Mutating an antibody Fv against a metal-binding protein from Alphaproteobacteria

The surface covered by this antibody Fv took in one face of a helix, the loop and strand that follow it, and the N-terminal tail of the target, a metal-binding protein from Alphaproteobacteria (possibly just one domain of it). All structures here were predicted, and all outcomes were computed from them, not measured.

Target sequence: MPDDDQPLLHVCVTCKNAKLPAPGEDDPAHGRVLYERIAVKLQGDAEAPIAVEPIVCMANCEQGCSVAISAPGKWSYLLGHLTPDHADDLITYGAAFRASKKGTVFRSKRPASLYDAIVARFPGMLAKDEEPQT

Starting Fv: VH: QVQLQESGPGLVKPSETLSLTCSVSGGSVSGVSLTWIRQPPGKGLEWVGYINDKRNTYYNPSLKSRITISVAPSKNHFSLELTSMTAADTAVYYCAREGDKGSRPLAYWGQGTLVTVSS VL: DIVMTQSPVSLPVTPGEPASISCNSSQSSPRSKRNNLPDWYLQKPGQSPKLMIYLTSFRDFGVPDRFSGSGSGTDFTLKISRVEAEDVGVYYCMQVFQGLFTFGPGTRVDIK

Here is the predicted structure of the unmutated complex.
């Protein structure tokens, strides 16, 4: 049975945060580390508030690391300026996003680290007209 | 390079307690998850349990009343005790450690030590 | 609780040819299966298991790019694009559910 109200978090695995030390030659990009931390925390959790998927580039590398959150019937949001240390706060934000009818999470309801993380929002057009039964 | 080595008795009598130690070098037991896995001869891998960085333990439900996993940070070791041993517990026992970058709970493995339960 | 299956049980291969190994989970929880991200391990003859692929599709350090992992939900695949003699051994998938680790029964890969 699909859980179509569970938000999906896409994490850019190639993005870097310019304020962090550059990854070493053998180290993954900051966005990949962020994705991996979130994925491990959600792995096998029957009560997971969100799902997480990796993505290569969301055209926001200049404001990395970047994450997008979406769900059917809700506005979608692009977040930027993230580091791997935002993993827990992104899960908390995702739960609040899920509880919000249209996906809006006012600043007073966000973890403090995410107060200014939202870069853009857009309507959830794929969820509205791309129901997977085409 | 993180390296792990199991040590302990190769032979245990039925009903007695197995005590194994994993020595870690080239890295630390602190701040990471530490795991025990076993493999009966000719068979597949079976998870025994792990202890996480906050020292909470998670044990295989089929074994859990018999398992104790602990850490000795001052010696950079961690240990498995498995009580009430039977022939079904004969296996190669492996220790394993989480990778430094997270996300890889079984990134480093010891070479394994065979434990035989026999009278 | 979770049953992991792998197919085939045994896979004879010719060097230079592709190989594919499947892993299936009995997990049916809608929320947890979207985040089901198994690892793959190779145990070469006489050796300890070695991590090959983690979180479904990421190669561990030093793993050749001829290895790839994919899948979602309950169905996952490890592929070797061009098998080499050093790839012989038993391949295990492993899944975490509610803090418990479950290994698949293994797929033995041998040279024909």
């Amino acid at each position: 049975m699909p859980d179509d109200d569970q938000p999906l978090l896409h994490v850019c695995v190639t993005c870097k945060n310019a304020k962090l030390p550059a990854p070493g030659e053998d180290d993954p990009a900051h966005g990949r580390v962020l994705y991996e931390r979130i994925a491990v925390k959600l792995q096998g959790d029957a009560e997971a508030p969100i799902a997480v998927e990796p993505i290569v580039c969301m055209a926001n590398c200049e404001q990395g690391c970047s994450v997008a959150i979406s769900a059917p019937g809700k506005w979608s949001y692009l977040l930027g300026h993230l580091t791997p240390d935002h993993a827990d706060d992104l899960i908390t934000y995702g739960a609040a996003f899920r509880a919000s009818k249209k996906g809006t999470v006012f600043r007073s309801k966000r973890p403090a680290s995410l107060y200014d993380a939202i870069v853009a929002r857009f309507p959830g057009m794929l969820a509205k007209d791309e129901e997977p039964q085409t | 390079q993180v390296q792990l080595q199991e040590s302990g008795p190769g032979l245990v009598k039925p009903s007695e307690t197995l005590s194994l130690t994993c020595s870690v070098s080239g890295g630390s037991v602190s701040g990471v998850s530490l795991t025990w896995i076993r493999q009966p001869p000719g068979k597949g891998l079976e998870w025994v349990g792990y202890i996480n960085d906050k020292r909470n333990t998670y044990y295989n439900p089929s074994l859990k009343s018999r398992i104790t996993i602990s850490v000795a940070p001052s010696k950079n070791h961690f240990s498995l005790e498995l009580t009430s041993m039977t022939a079904a517990d004969t296996a190669v026992y492996y220790c394993a450690r989480e990778g430094d970058k997270g996300s890889r709970p079984l990134a480093y493995w010891g070479q394994g030590t065979l434990v035989t339960v026999s009278s | 609780d979770i049953v992991m299956t792998q197919s085939p049980v045994s896979l004879p291969v010719t060097p230079g040819e592709p190989a594919s190994i499947s892993c299936n989970s009995s997990q049916s929880s809608p929320r947890s299966k979207r985040n089901n991200l198994p690892d793959w391990y190779l145990q070469k003859p006489g050796q300890s298991p070695k991590l090959m692929i983690y979180l479904t599709s990421f190669r561990d350090f030093g793993v050749p790019d001829r290895f790839s992992g994919s899948g979602s939900g309950t169905d996952f695949t490890l592929k070797i694009s061009r098998v080499e003699a050093e790839d012989v051994g038993v391949y295990y998938c492993m899944q975490v559910f509610q803090g418990l680790f479950t290994f698949g029964p293994g797929t033995r890969v041998d040279i024909k």

HC and LC mark the antibody's heavy and light chains, and residues without either prefix belong to the target. Numbering runs sequentially along each chain and follows no antibody scheme. A script chose the mutations, and each design was built on and compared with the best so far, the incumbent.

1. LC P30S with LC Y54L ranked worse than the starting design. LC P30, in CDR-L1, had rested against M1, whereas serine made no lasting contact. The framework residue LC Y54 had hydrogen-bonded to R32 and E36 on the helix. Leucine still touched E36 but had no hydroxyl to make those bonds, and HC S103 lost its own bond to E36.

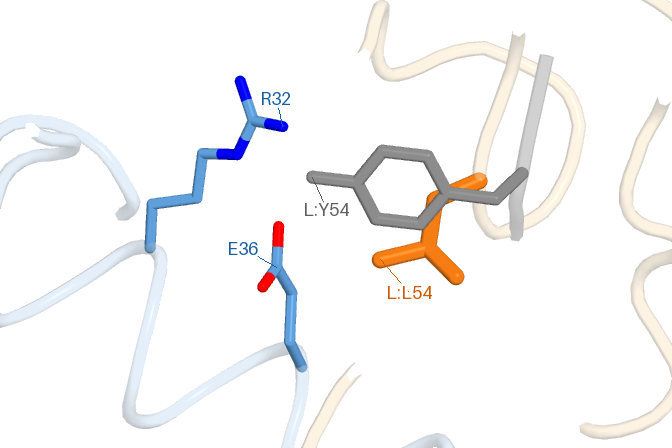
LC Y54L beside target R32 and E36, with the old side chain gray, the new one orange and target residues blue. Each close-up shows one of several predicted models, with close polar atoms joined by dashes; some don't hold up in repeat predictions, and the text doesn't count them.

2. With LC Y54L alone, computed binding went down. The tyrosine's hydrogen bonds disappeared, as did the one from HC S103 to E36, and a new salt bridge from LC R34 to E53 did not make up the difference. This charged patch of helix seemed to need a polar partner as well as packing.

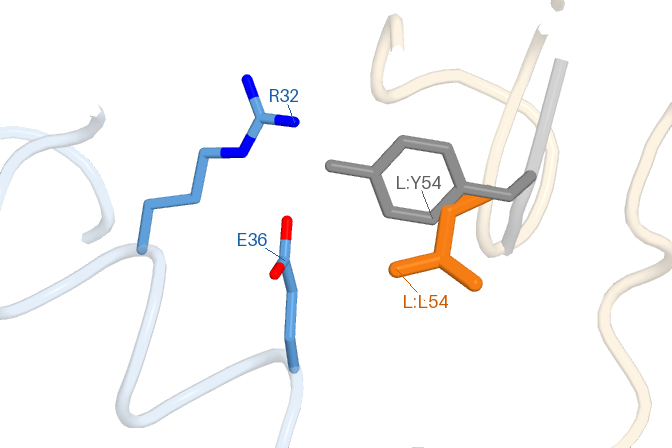
LC Y54L with target R32 and E36.

3. HC S103A plus LC Y54D gave a far poorer predicted binder. The complex could not be modelled reliably, so there were no new contacts to inspect. Both hydroxyls that had bonded to E36 were gone, one of them in CDR-H3, and the aspartate may also have repelled that glutamate.

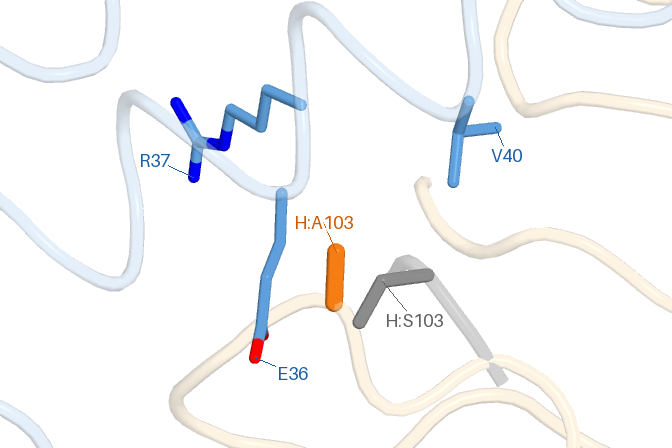
HC S103A with target E36, R37 and V40.

4. Combining HC S103R, LC P30S and LC F58Y left computed binding about level, and the incumbent stayed. The arginine formed a salt bridge with E36 and lay against V33 and R37. LC Y58, in CDR-L2, covered R32 and Y35 as phenylalanine had, while LC S30 only grazed D3. The Fv shifted, however, and LC Q98 lost its backbone bond to G44, so gains and losses may have cancelled.

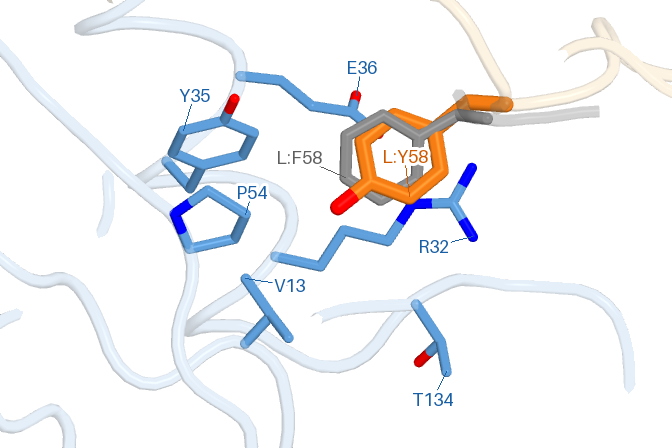
LC F58Y among target residues including R32, Y35 and E36.

5. The pair LC P30M and LC F58W was expected to hurt binding. Methionine did not keep the proline's contact with M1, and LC R34 lost its bond to the Q6 backbone. Tryptophan sat on R32 and Y35 like the smaller ring before it. A looser hold on the tail was a plausible cause, though neither mutation was tested alone.

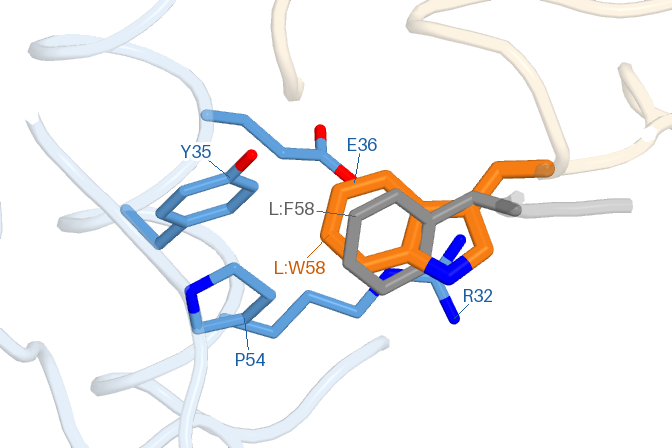
LC F58W with target R32, Y35, E36 and P54.

6. Computed binding fell steeply with LC N35R and LC Y54D, and no trustworthy pose emerged. LC N35 had nestled against L42 and A51 and hydrogen-bonded to the backbone of I50 and V52. A short amide suits that job, and a long arginine probably could not reproduce it. Since LC Y54D also featured in design 3, the aspartate might have been enough to explain the drop.

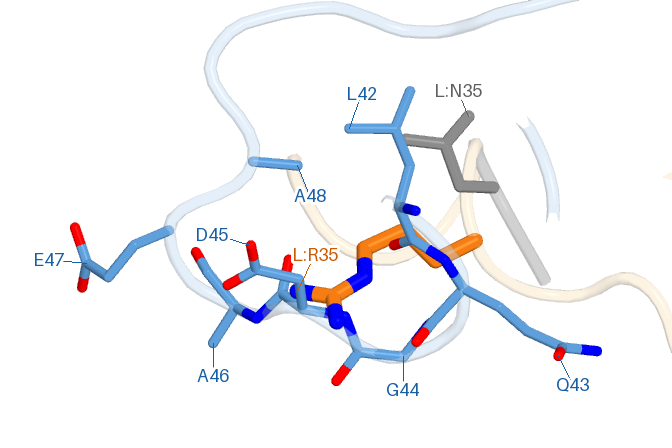
LC N35R, laid onto the earlier design's pose, with target residues L42 through A48.

7. LC S32T together with LC L37R produced a better predicted binder, which became the incumbent. Threonine added contact with A46 to the existing one with G44. LC L37 had leaned on A39. Arginine kept the backbone bond to Q43 and reached further, hydrogen-bonding to Y35 and the V52 backbone. Tying helix and strand together looked like the larger contribution, although the mutations came as a pair.

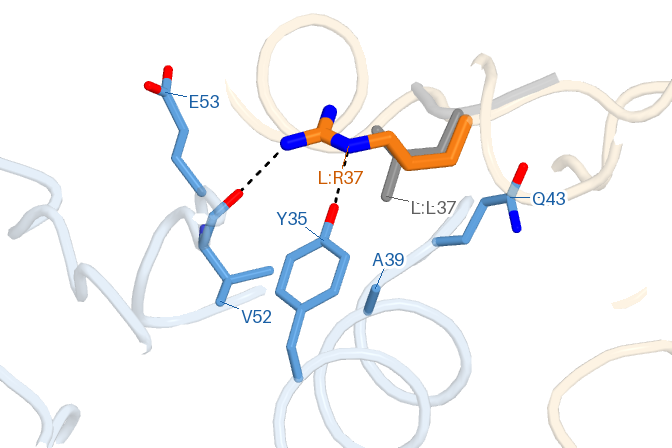
LC L37R with target Y35, A39, Q43, V52 and E53.

8. A design carrying HC K101Y, LC R31Y and LC V96H ranked worse. HC Y101 bonded to D27 and packed against P28 and V33, where lysine had only brushed D27. LC Y31 met D3 and R98 and removed a close pairing of positive charges with R98, but gave up the arginine's bonds to the E47 and A48 backbone. LC H96 had only a weak version of valine's contact with Q43. The light-chain losses may have outweighed the heavy-chain gain.

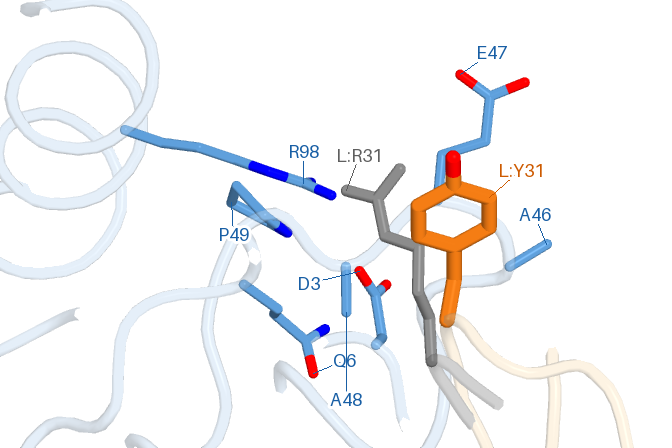
LC R31Y with target residues including D3, Q6, E47, A48 and R98.

9. On its own, LC L55F sent computed binding sharply down. This CDR-L2 leucine had packed against E36 and A39, and phenylalanine kept both contacts while adding V40. The contacts therefore did not explain the result. One possibility was that the rigid ring was too bulky to sit comfortably against the helix.

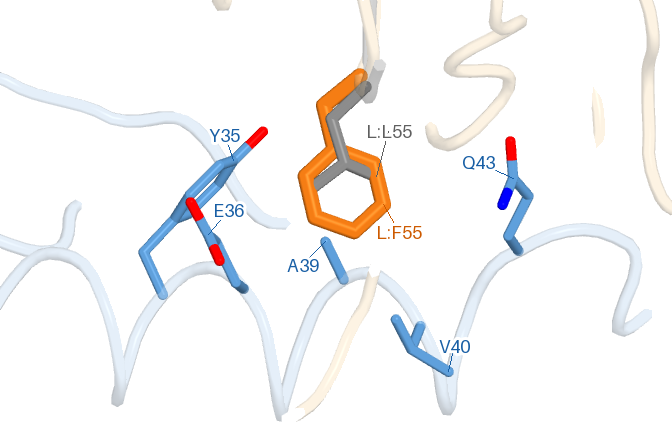
LC L55F with target Y35, E36, A39, V40 and Q43.

10. LC K33I made no real difference to the ranking and was not kept. Neither lysine nor isoleucine touched the target consistently at this CDR-L1 position, which fitted the flat result. Nearby, LC R31 stopped packing against Q6.

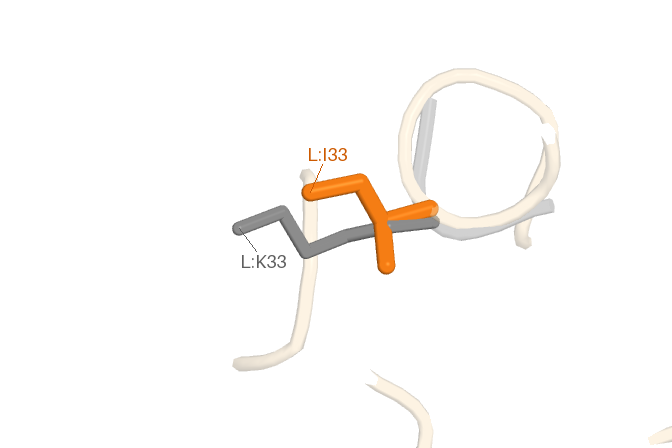
LC K33I, with no target residue close enough to be drawn.

11. The double mutant LC R37H and LC F58V was a much poorer predicted binder, with no dependable placement on the target. Histidine was probably too short to span Y35 and V52 as arginine had. Valine would also have offered far less surface than the ring that had covered R32, Y35 and E36. Either could have been responsible.

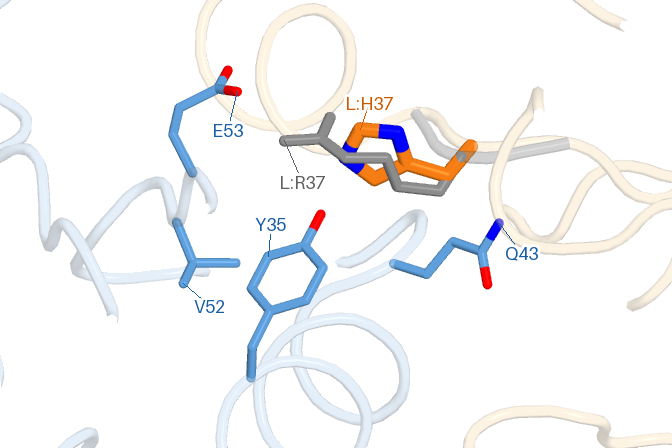
LC R37H with target Y35, Q43, V52 and E53.

12. With LC T32S, LC K33I and LC F61W, computed binding went up, and all three were carried forward. The restored serine only skimmed G44, D45 and A46, and isoleucine again made no lasting contact. In CDR-L2, tryptophan reached D26, which phenylalanine had not held. That extra reach was the likeliest source of the gain, though it was never isolated. Evidently the threonine from design 7 was dispensable in this combination.

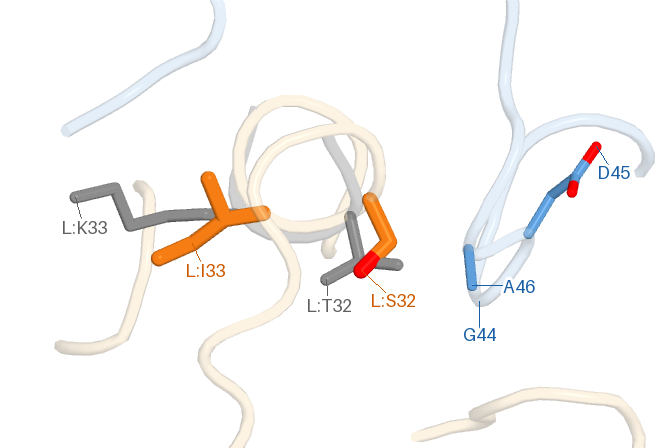
LC T32S and LC K33I near target G44, D45 and A46.

13. LC R31H, LC L55F and LC F97V together ranked far worse. In the incumbent, LC R31 had formed a salt bridge with D3 and packed against E47, but histidine barely reached Q6. Valine lost the contact that LC F97, in CDR-L3, had made with G44. LC F55 spread across Y35, E36, A39 and V40, the pose moved, and HC S103 let go of E36. LC L55F had already been costly alone, so the share of the other two was unclear.

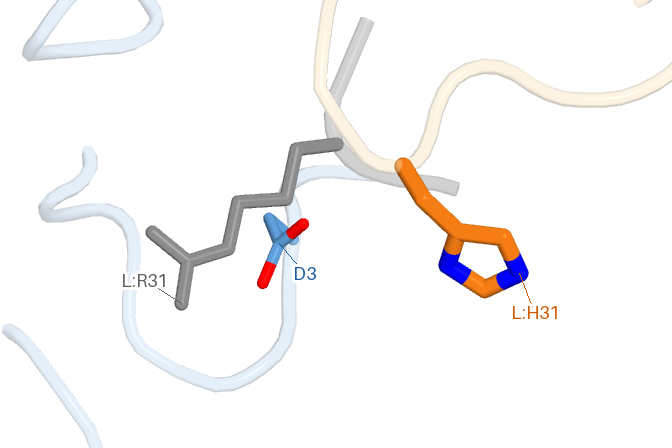
LC R31H and target D3, with the old binder laid onto the new pose.

14. The single mutation LC P38V was expected to help binding, and this design took over as the incumbent. Proline had only grazed Q43, and valine made no consistent contact. LC S32 settled against A46, while LC R37 lost its backbone bond to Q43 and a salt bridge it had formed with E53. These contacts did not account for the gain. Removing proline's backbone constraint may have let CDR-L1 sit more favorably.

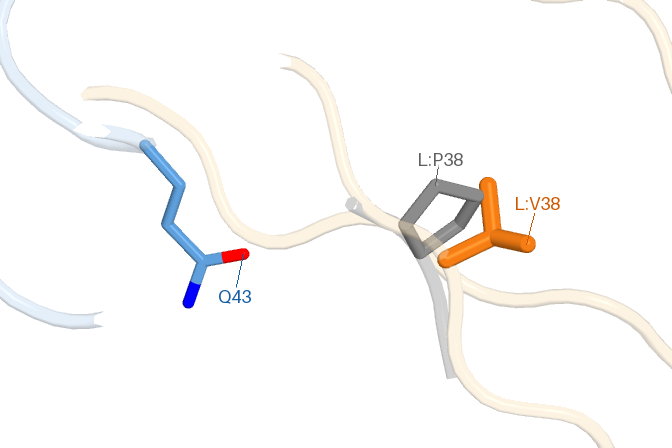
LC P38V beside target Q43.

15. Introducing LC P30I and LC R37I lowered computed binding greatly. LC P30 had packed against M1 and D3 and shared a backbone bond with D3, whereas isoleucine touched A46 instead. LC I37 lay against Q43 but could not hydrogen-bond to Y35 or V52. LC R31 and LC I33 also lost contacts with the tail, suggesting that CDR-L1 had loosened at several points.

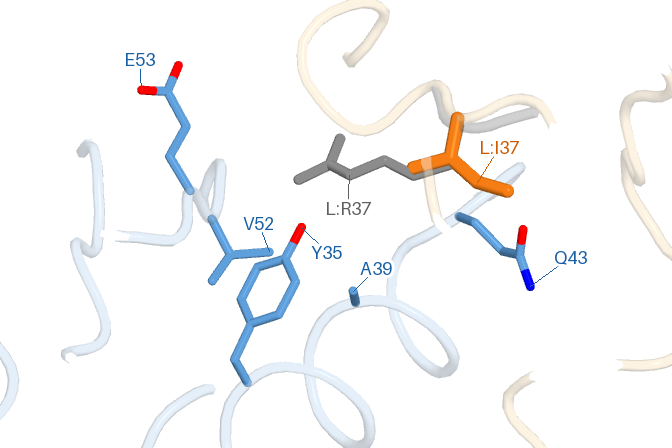
LC R37I with target Y35, A39, Q43, V52 and E53.

16. LC F97Y ranked about even with the incumbent and was not adopted. Tyrosine stayed on G44 but lost contact with A46, as did LC S32, while HC K101 gained a salt bridge with D27. The ring seemed to do the work here, with no evident benefit from the hydroxyl.

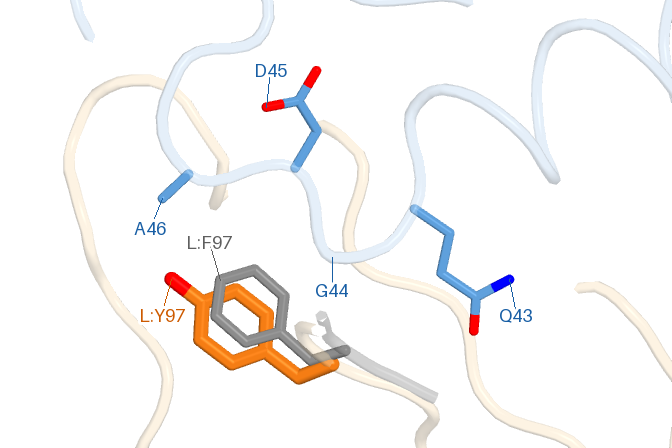
LC F97Y with target Q43, G44, D45 and A46.

The best overall was design 14, a far better predicted binder than the start, with a confidently modelled interface. It carried LC K33I, LC L37R, LC P38V and LC F61W.

Final Fv: VH: QVQLQESGPGLVKPSETLSLTCSVSGGSVSGVSLTWIRQPPGKGLEWVGYINDKRNTYYNPSLKSRITISVAPSKNHFSLELTSMTAADTAVYYCAREGDKGSRPLAYWGQGTLVTVSS VL: DIVMTQSPVSLPVTPGEPASISCNSSQSSPRSIRNNRVDWYLQKPGQSPKLMIYLTSFRDWGVPDRFSGSGSGTDFTLKISRVEAEDVGVYYCMQVFQGLFTFGPGTRVDIK

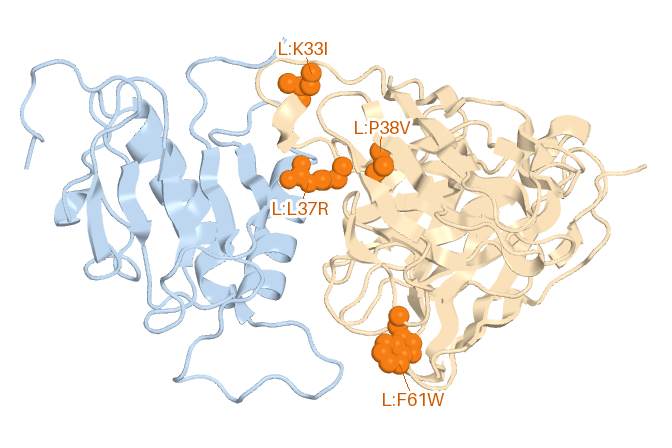
The whole final complex, with the target pale blue, the binder pale orange and side chains that differ from the start as orange spheres.

For this target, the predictions favored an interface carried mostly by the light chain. On the helix, that meant hydrogen-bonding partners for R32 and E36 (LC Y54, with HC S103 also on E36), an aromatic ring at LC 58 over R32 and Y35, and leucine at LC 55 against A39 and V40.

In CDR-L1, they favored a small amide at LC 35 for the exposed backbone of I50 and V52, a long hydrogen-bond donor at LC 37 linking Y35 to V52, and valine over proline at LC 38. LC P30 and LC R31 held the tail, with the arginine complementing acidic D3. At the edges, an aromatic at LC 97 covered G44, the LC Q98 backbone bonded to it, and tryptophan at LC 61 reached D26. Many of these preferences rested on combined mutations and remained tentative.

The clearest things to avoid, each isolated by a single mutation, were leucine at LC 54 and phenylalanine at LC 55. Aspartate at LC 54 and shorter replacements for LC R37 appeared only alongside other mutations, but those designs all ranked far worse.